An arginine stands out in the site on this target, a secreted protein from Mycobacterium (the sequence may cover just one domain). It projects from a helix, among leucines and beside a tyrosine, offering a positive charge and several hydrogen-bond donors.

Target sequence: MTTIKVLRAAALGVLAANMTLLASTPVDAGPPDWCTSVTAPDNQLTPCYRSYTLGQSWARQAFLHETTSVGKRPRDVIGTAQQAADFCRAGLLQVPSELRPDQRAFLMGCAEVLGGLAESHGIKW

The starting design is a minibinder of 85 residues: SEEEKRRRKEAMLKVFLKVVKELVKAESVEELKKAREEGKRELETFVKKNGQKFDEEDKELAATFFNQFDMLYYQLKEALEREEQ

Co-folded model of the target and the binder:
Amino acid sequence: MTTIKVLRAAALGVLAANMTLLASTPVDAGPPDWCTSVTAPDNQLTPCYRSYTLGQSWARQAFLHETTSVGKRPRDVIGTAQQAADFCRAGLLQVPSELRPDQRAFLMGCAEVLGGLAESHGIKW
Amino acid sequence: SEEEKRRRKEAMLKVFLKVVKELVKAESVEELKKAREEGKRELETFVKKNGQKFDEEDKELAATFFNQFDMLYYQLKEALEREEQ
């Protein structure tokens, strides 16, 4: 009982706040060429593109959580390329298997975001 | 134009918040599945009607909303299933 009630309350608040933030977030490089089936007349977003975007969103949220709520330094989370890759693999495992995420696309989106975060914090891989 | 881009983002956000609100109202797995199917249809309809005008920012936002809706659905489903046991 309490789990679903807490999740409902948190979901509404967090989604509303994050929607505003995510709506303002620019796209860095865009999806890789092997993920670009989305075109101007195509109104359906491909599973590849959705998984790429999911990896990006997960990386932003997870990194923020580790560096603010958990209190780790950026260098402790993504100080090396291997740490970033491991972080992304852990994130992929948290995606419900029923969504059948495109693993390559998820990992690419996640790594791209973490690379930008490393750069912004002076971390060189 | 900048005004048109703002209106599109506001319209997309309104649809997303509507379908999330209906999803979180569900009190059983059965109701949750129905709310999910209806919500996905509304999101897909919005993209179908407006997608030809989307720039890359709009496409990323739409994908984000679909992903967050799906992730929320599975989280709520798991929580409801745990309570029913």
């Amino acid at each position: 009982m309490t789990t679903i009630k807490v999740l409902r309350a948190a979901a509404l608040g967090v989604l509303a706040a994050n929607m505003t933030l995510l709506a303002s977030t620019p796209v860095d490089a865009g999806p890789p060429d092997w993920c670009t089936s989305v075109t101007a007349p195509d109104n359906q977003l491909t599973p590849c593109y959705r998984s790429y975007t999911l990896g990006q969103s997960w990386a932003r949220q997870a990194f923020l959580h580790e560096t603010t709520s958990v209190g780790k330094r950026p260098r402790d989370v993504i100080g090396t390329a291997q740490q970033a890759a491991d972080f992304c693999r852990a994130g992929l495992l948290q995606v419900p298997s029923e969504l059948r995420p495109d693993q390559r696309a998820f990992l690419m989106g996640c790594a791209e975001v973490l690379g930008g975060l490393a750069e912004s914090h002076g971390i060189k891989w | 134009s900048e005004e048109e881009k703002r209106r599109r983002k506001e319209a997309m956000l309104k649809v997303f918040l509507k379908v999330v609100k209906e999803l979180v109202k569900a009190e059983s797995v059965e109701e949750l599945k129905k709310a999910r199917e209806e919500g996905k249809r509304e999101l897909e309809t919005f993209v179908k009607k407006n997608g030809q005008k989307f720039d890359e920012e709009d496409k990323e936002l739409a994908a984000t909303f679909f992903n967050q809706f799906d992730m929320l659905y599975y989280q709520l489903k798991e929580a409801l299933e745990r309570e029913e046991q």

That arginine is target Arg50. The binder's third helix runs across it and supplies most of the starting contacts, while the first helix meets the target between Arg8 and Met19. All structures and outcomes here are computed predictions, and none has been measured in an experiment. Each variant makes one or more substitutions in the binder and is compared with the parent sequence, meaning the best design so far.

## Variant 1

Problem: What does Ala63→Gly, in the third helix, do to the design?

Solution: It scores far below the parent sequence. Ala63 rests against target Tyr49 and Thr53, and with glycine no reliable binding pose is predicted. Losing the methyl group probably removes close packing and loosens the helix.

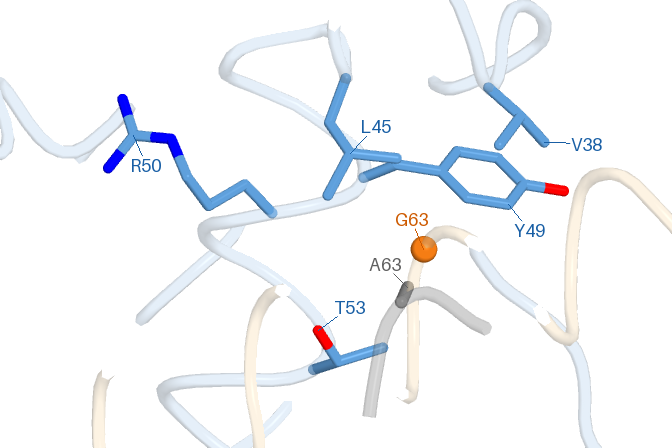
Ala63→Gly, with the old side chain in gray, the new in orange, and target residues including Tyr49 and Thr53 in blue. Dashes in these pictures mark polar contacts in a single prediction; the text follows the consensus of the predictions, so the two can differ.

## Variant 2

Problem: How does Val47→Ala, in the second helix, fare?

Solution: The variant scores far below the parent sequence. Val47 has no consistent target contact, yet the alanine variant cannot be placed with confidence. Contacts do not explain this; valine may support the binder's own fold.

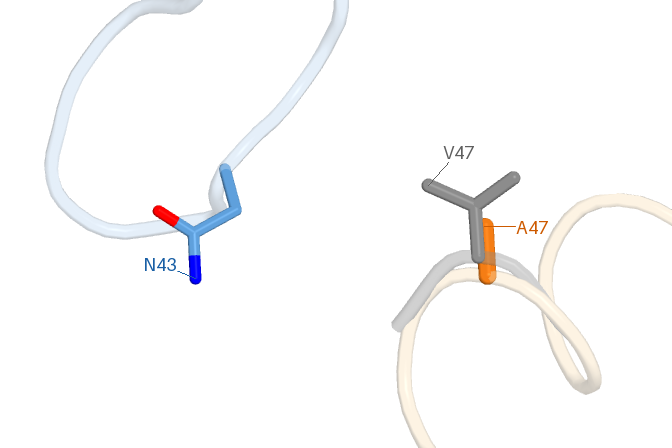
Val47→Ala near target Asn43.

## Variant 3

Problem: Asn67→Phe puts an aromatic ring on the third helix. What follows?

Solution: The design scores far below the parent sequence. Asn67 hydrogen-bonds to both the backbone and side chain of target Arg50 and touches target Leu54. Phenylalanine is bulkier and can form neither bond, which likely explains why the pose becomes uncertain.

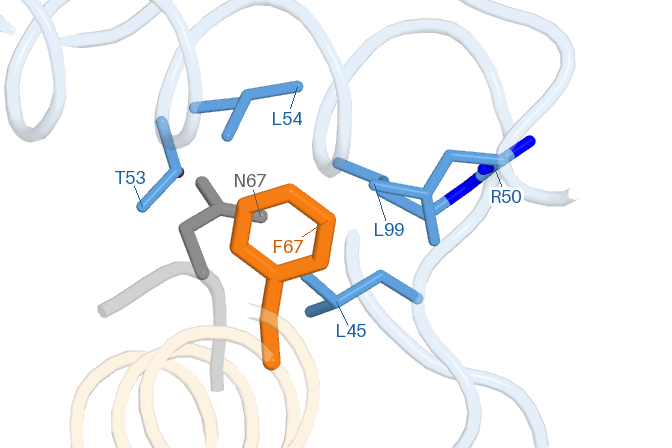
Asn67→Phe with target Arg50, Thr53 and Leu54.

## Variant 4

Problem: One turn further along, what comes of Asp70→Ile?

Solution: It scores far below the parent sequence. Asp70 forms a salt bridge with target Arg50 and lies against target Leu99, whereas isoleucine yields no dependable complex. A hydrophobic side chain apparently cannot stand in for the charge pair.

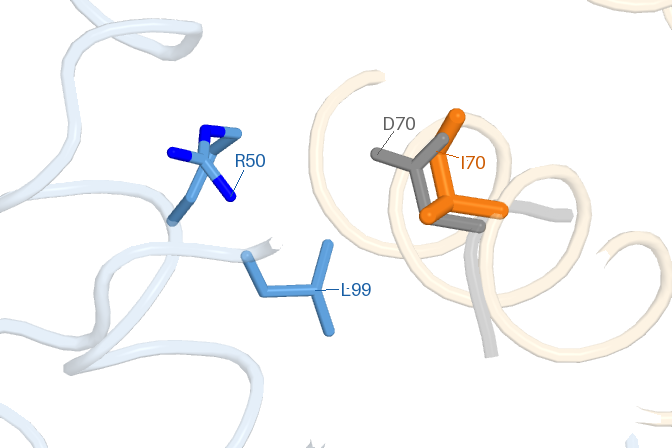
Asp70→Ile beside target Arg50 and Leu99.

## Variant 5

Problem: Does Glu57→Asp, early in the third helix, matter?

Solution: The variant scores about level with the parent sequence, which is retained. Glu57 only grazes target Ala23 and Val27, and aspartate settles against Val27. Keeping the charge at this peripheral position plausibly leaves little changed.

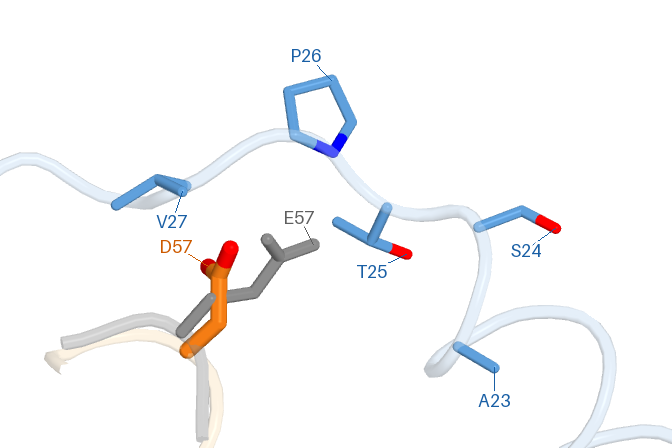
Glu57→Asp along target residues Ala23 to Val27.

## Variant 6

Problem: Ala63→Gln + Glu83→Arg alters two distant parts of the third helix. What is the result?

Solution: The pair scores far below the parent sequence. Ala63 fits against target Tyr49 and Thr53, and Glu83 against target Met1 and Ile4, but the variant has no trustworthy pose. Glutamine may crowd the alanine's space, though neither substitution is tested alone.

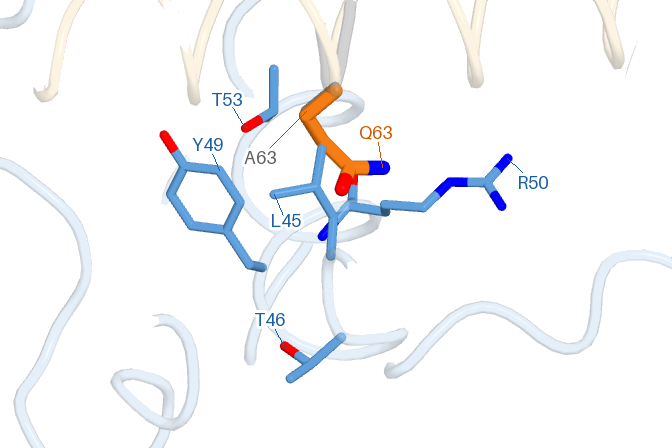
Ala63→Gln, laid onto the earlier design's pose, with target Tyr49, Arg50 and Thr53.

## Variant 7

Problem: What happens when Glu60→Lys + Glu83→Thr replaces two acids in the third helix?

Solution: This variant scores above the parent sequence, and both substitutions carry forward. Glu60 forms a salt bridge with target Arg60; lysine pairs with target Asp28 instead and keeps the backbone hydrogen bond to target Tyr49, although it sits near the arginine's like charge. Thr83 retains target Ile4 but lets go of Met1. Binder Leu13 and Val24 also stop packing against target Met19 and Arg8, respectively. The new salt bridge may help, but the two substitutions' effects cannot be separated.

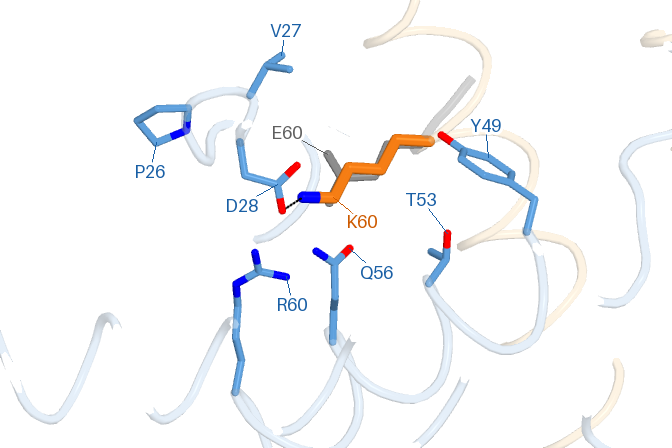
Glu60→Lys with target Asp28, Tyr49 and Arg60.

## Variant 8

Problem: How does Ala26→Trp + Ala63→Asn, in a loop and the third helix, compare?

Solution: It scores far below the parent sequence. Ala26 makes a backbone hydrogen bond to target Arg8, and Ala63 nestles among target Tyr49, Arg50 and Thr53. With both enlarged, no convincing complex emerges, and crowding at either position could be responsible.

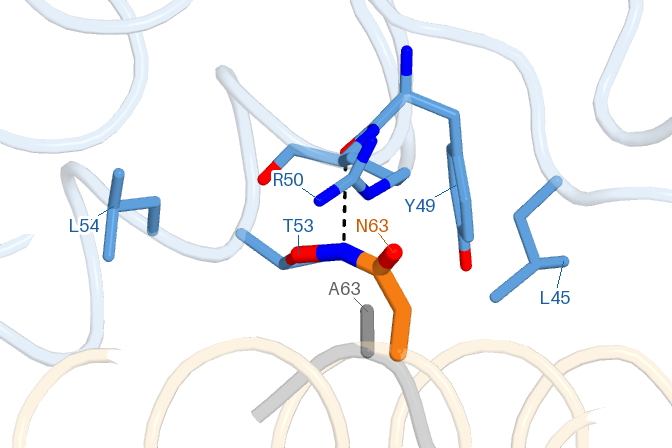
Ala63→Asn among target Tyr49, Arg50 and Thr53.

## Variant 9

Problem: Phe65→His exchanges one ring for another in the third helix. Where does it score?

Solution: Below the parent sequence. Phe65 leans on target Met19, while histidine finds no lasting partner. New contacts from binder Val47 to target Leu45 and binder Lys59 to target Gln44 seemingly fail to offset the loss of a hydrophobic ring.

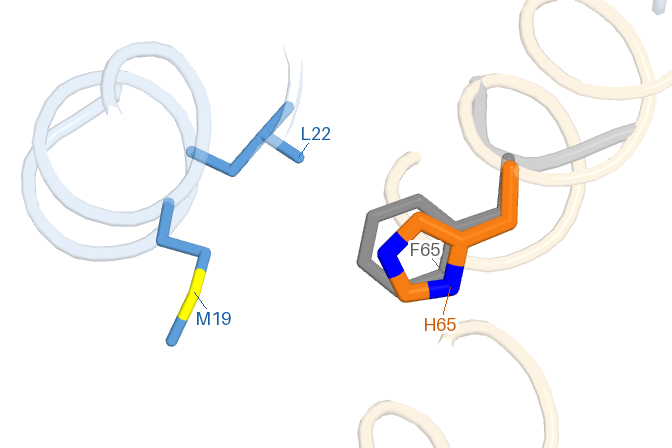
Phe65→His near target Met19 and Leu22.

## Variant 10

Problem: What is the effect of Lys9→Gln, in the first helix?

Solution: The variant scores above the parent sequence and takes its place. Neither residue contacts the target consistently, so direct contacts do not explain the gain. Elsewhere, binder Lys59 acquires a hydrogen bond to target Ser37, which may contribute.

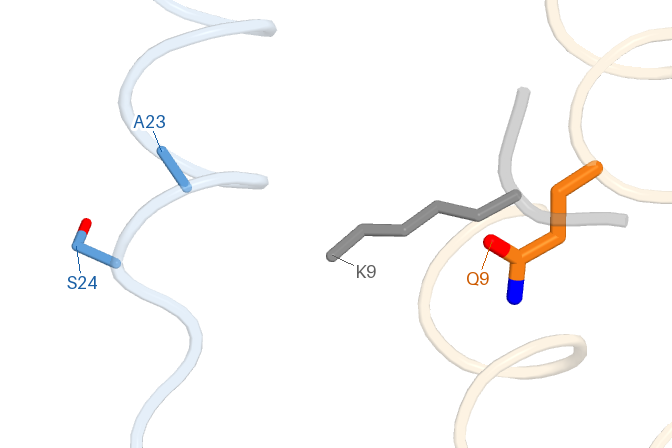
Lys9→Gln with target Ala23 and Ser24.

## Variant 11

Problem: How does the design respond to Phe65→Asn?

Solution: It scores far below the parent sequence. Phe65 now lies against target Asn18, and asparagine hydrogen-bonds to that residue instead. Binder Asn67 gains a bond to target Arg50, while binder Lys59 loses its bond to target Ser37. Polar bonding appears a poor replacement for the ring's nonpolar bulk.

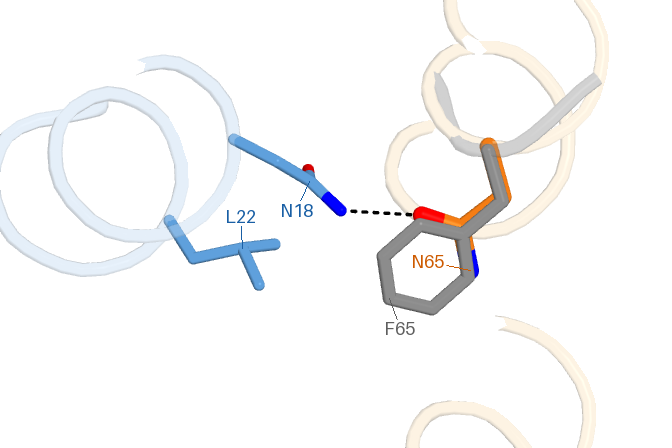
Phe65→Asn beside target Asn18 and Leu22.

## Variant 12

Problem: With Gln9 now in the binder, what does Phe65→His do?

Solution: This time it scores far below the parent sequence. Histidine trades packing against target Asn18 for a hydrogen bond and touches target Leu22, and binder Asn67 gains a bond to target Arg50. These contacts do not account for the drop, but every result here suggests that position 65 prefers a hydrophobic side chain.

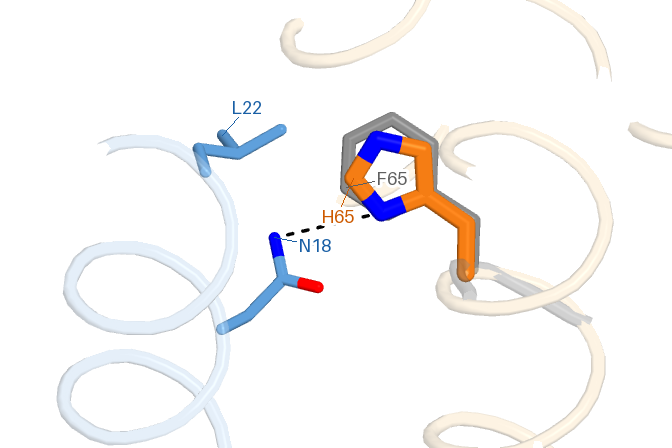
Phe65→His beside target Asn18 and Leu22.

## Variant 13

Problem: Phe66→Trp enlarges the neighboring ring. What is the outcome?

Solution: The design scores far below the parent sequence. Phe66 sits against target Leu45 and Arg50, and tryptophan leaves the binder's placement in doubt. Its double ring may be too large for the space beside the arginine.

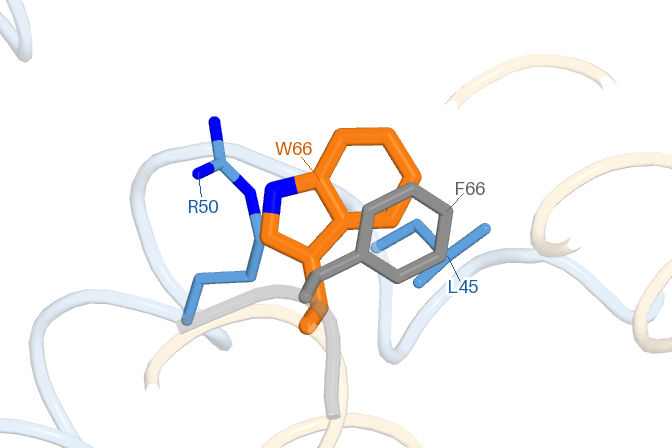
Phe66→Trp with target Leu45 and Arg50.

## Variant 14

Problem: How does Leu43→Phe, in the second helix, turn out?

Solution: It scores far below the parent sequence. Neither side chain keeps contact with the target. Binder Glu44 and Val47 reach target Leu45, and Val47 also meets target Asp42, but binder Lys59 loses its bond to target Ser37. The ring might disturb packing between the binder's helices, though the contacts leave the cause open.

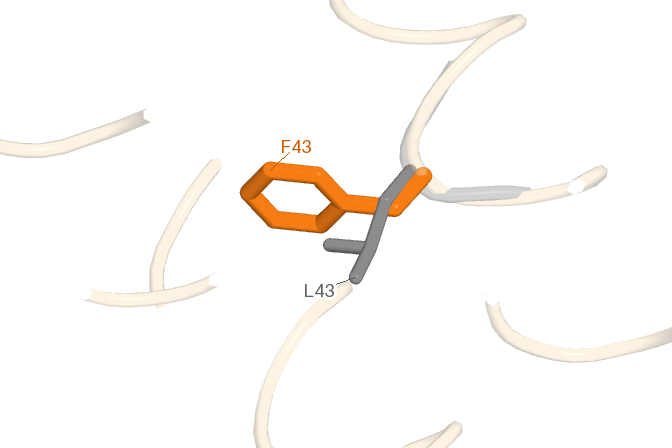
Leu43→Phe, with no target residue close enough to draw.

## Variant 15

Problem: What results from Leu17→Tyr, in the first helix?

Solution: This variant scores far below the parent sequence. Leu17 only brushes target Leu15, and tyrosine packs against it more fully. Binder Gln9 and Leu13 reach target Leu22, and Leu13 regains target Met19, but the bond from binder Lys59 to target Ser37 disappears. Added packing on one side may shift the fit on the other.

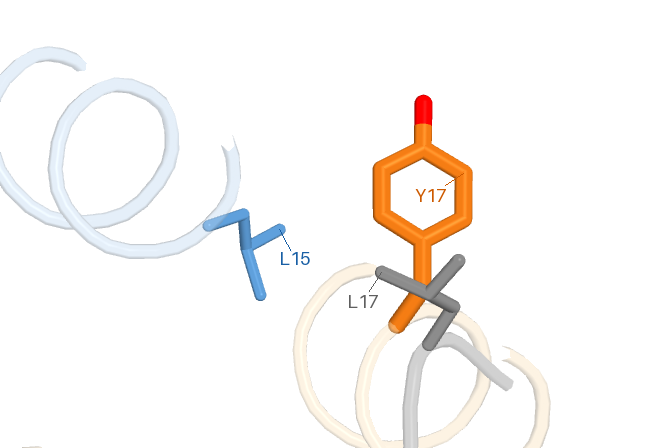
Leu17→Tyr next to target Leu15.

## Variant 16

Problem: Ala63→Leu + Asn67→Tyr changes successive turns of the third helix. How does it fare?

Solution: The pair scores far below the parent sequence. Ala63 touches target Tyr49 and Thr53, while Asn67 bonds to the backbone of target Arg50 and contacts target Leu54. No reliable pose remains after the substitutions. Either larger side chain could hold the helix away from the target.

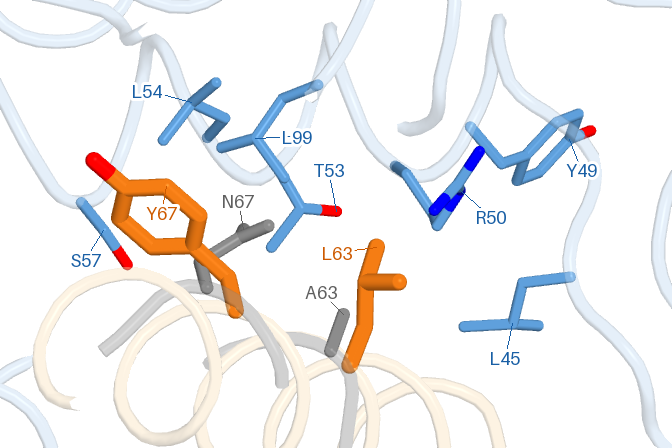
Ala63→Leu + Asn67→Tyr facing target Tyr49, Arg50, Thr53 and Leu54.

## Variant 17

Problem: What about Leu61→Phe + Ala63→Gly, in the same helix?

Solution: Together they score far below the parent sequence. Leu61 rests on target Leu22 and Ala63 on target Tyr49 and Thr53, but the variant's binding position is unresolved. Glycine alone has a similar effect in variant 1, so phenylalanine's role remains unknown.

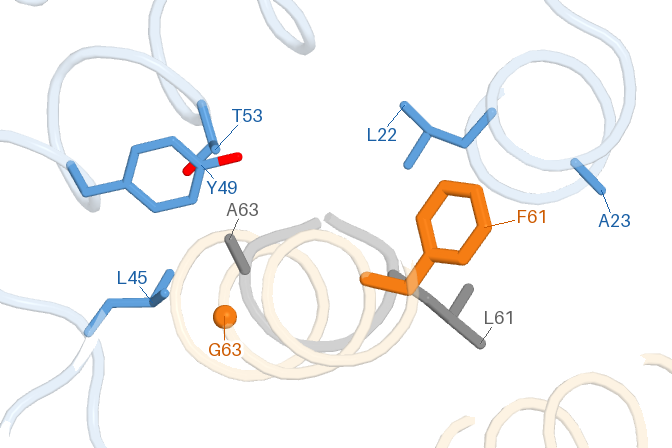
Leu61→Phe + Ala63→Gly with target Leu22, Tyr49 and Thr53.

## Variant 18

Problem: Phe66→Gln replaces a ring with an amide. What happens?

Solution: The variant scores above the parent sequence and is carried forward. Phenylalanine packs against target Leu45 and Arg50; glutamine keeps the arginine contact and adds a hydrogen bond to it. Binder Asn67 also bonds to that side chain, and binder Val47 now touches target Leu45. A slim hydrogen-bond acceptor seems to suit this spot better than phenylalanine or tryptophan.

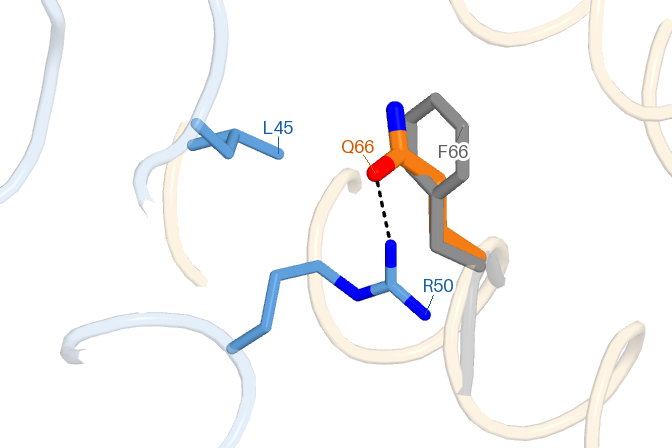
Phe66→Gln with target Leu45 and Arg50.

## Variant 19

Problem: Does Lys33→Glu, a charge reversal in the second helix, make a difference?

Solution: It scores about the same as the parent sequence and is not adopted. Neither residue engages the target steadily, which may explain the tolerance. Binder Val47, Leu61 and Leu76 lose touch with target Leu45, Leu22 and Leu7, respectively, at no evident cost.

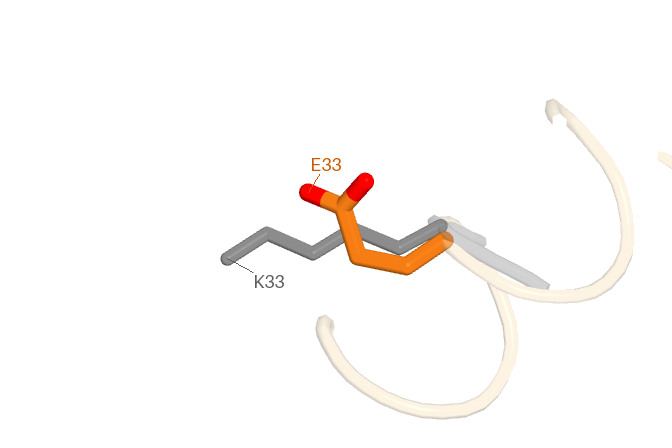
Lys33→Glu, with no target residue near enough to show.

## What this target wants

The best design carries Lys9→Gln + Glu60→Lys + Phe66→Gln + Glu83→Thr. It scores far above the starting design, and its interface is predicted with confidence.

Final sequence: SEEEKRRRQEAMLKVFLKVVKELVKAESVEELKKAREEGKRELETFVKKNGQKFDEEDKKLAATFQNQFDMLYYQLKEALERTEQ

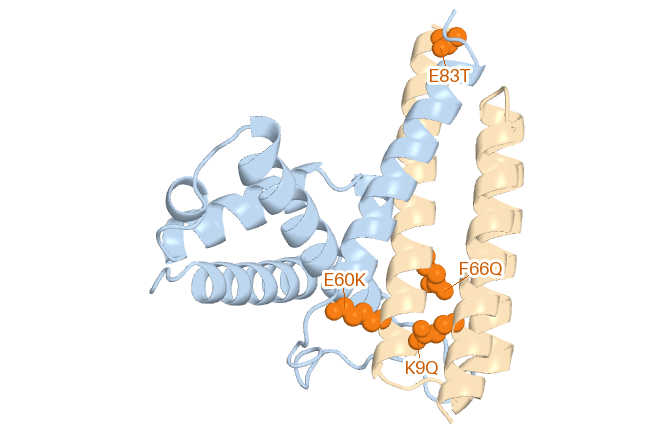
The final complex, with the target in pale blue, the binder in pale orange, and side chains that differ from the start as orange spheres.

The predictions favor a helix that surrounds target Arg50 with polar partners: glutamine at binder position 66, asparagine at 67 and aspartate at 70. Beside them, alanine at 63 fits against target Tyr49 and Thr53. Toward the edge, binder Lys59 bonds to target Ser37 and binder Lys60 pairs with target Asp28, although Lys60 is tested only together with Thr83. Glutamine is preferred to lysine at binder position 9, without a direct contact to explain it.

Nonpolar packing extends the modelled interface. Binder Leu13, Phe16 and Phe65 meet target Met19, Leu15 and Leu22, respectively. Binder Met71 and Tyr74 cover the region around target Pro96, and binder Leu76 and Leu80 lie on target Leu7.

The predictions disfavor phenylalanine at binder position 67, isoleucine at 70, tryptophan at 66, polar replacements at 65 and glycine at 63. Larger residues at 63 also look risky, though they appear only in paired substitutions. Trimming binder Val47 to alanine, or placing tyrosine at 17 or phenylalanine at 43, is costly too, so a residue with little target contact is not necessarily free to change.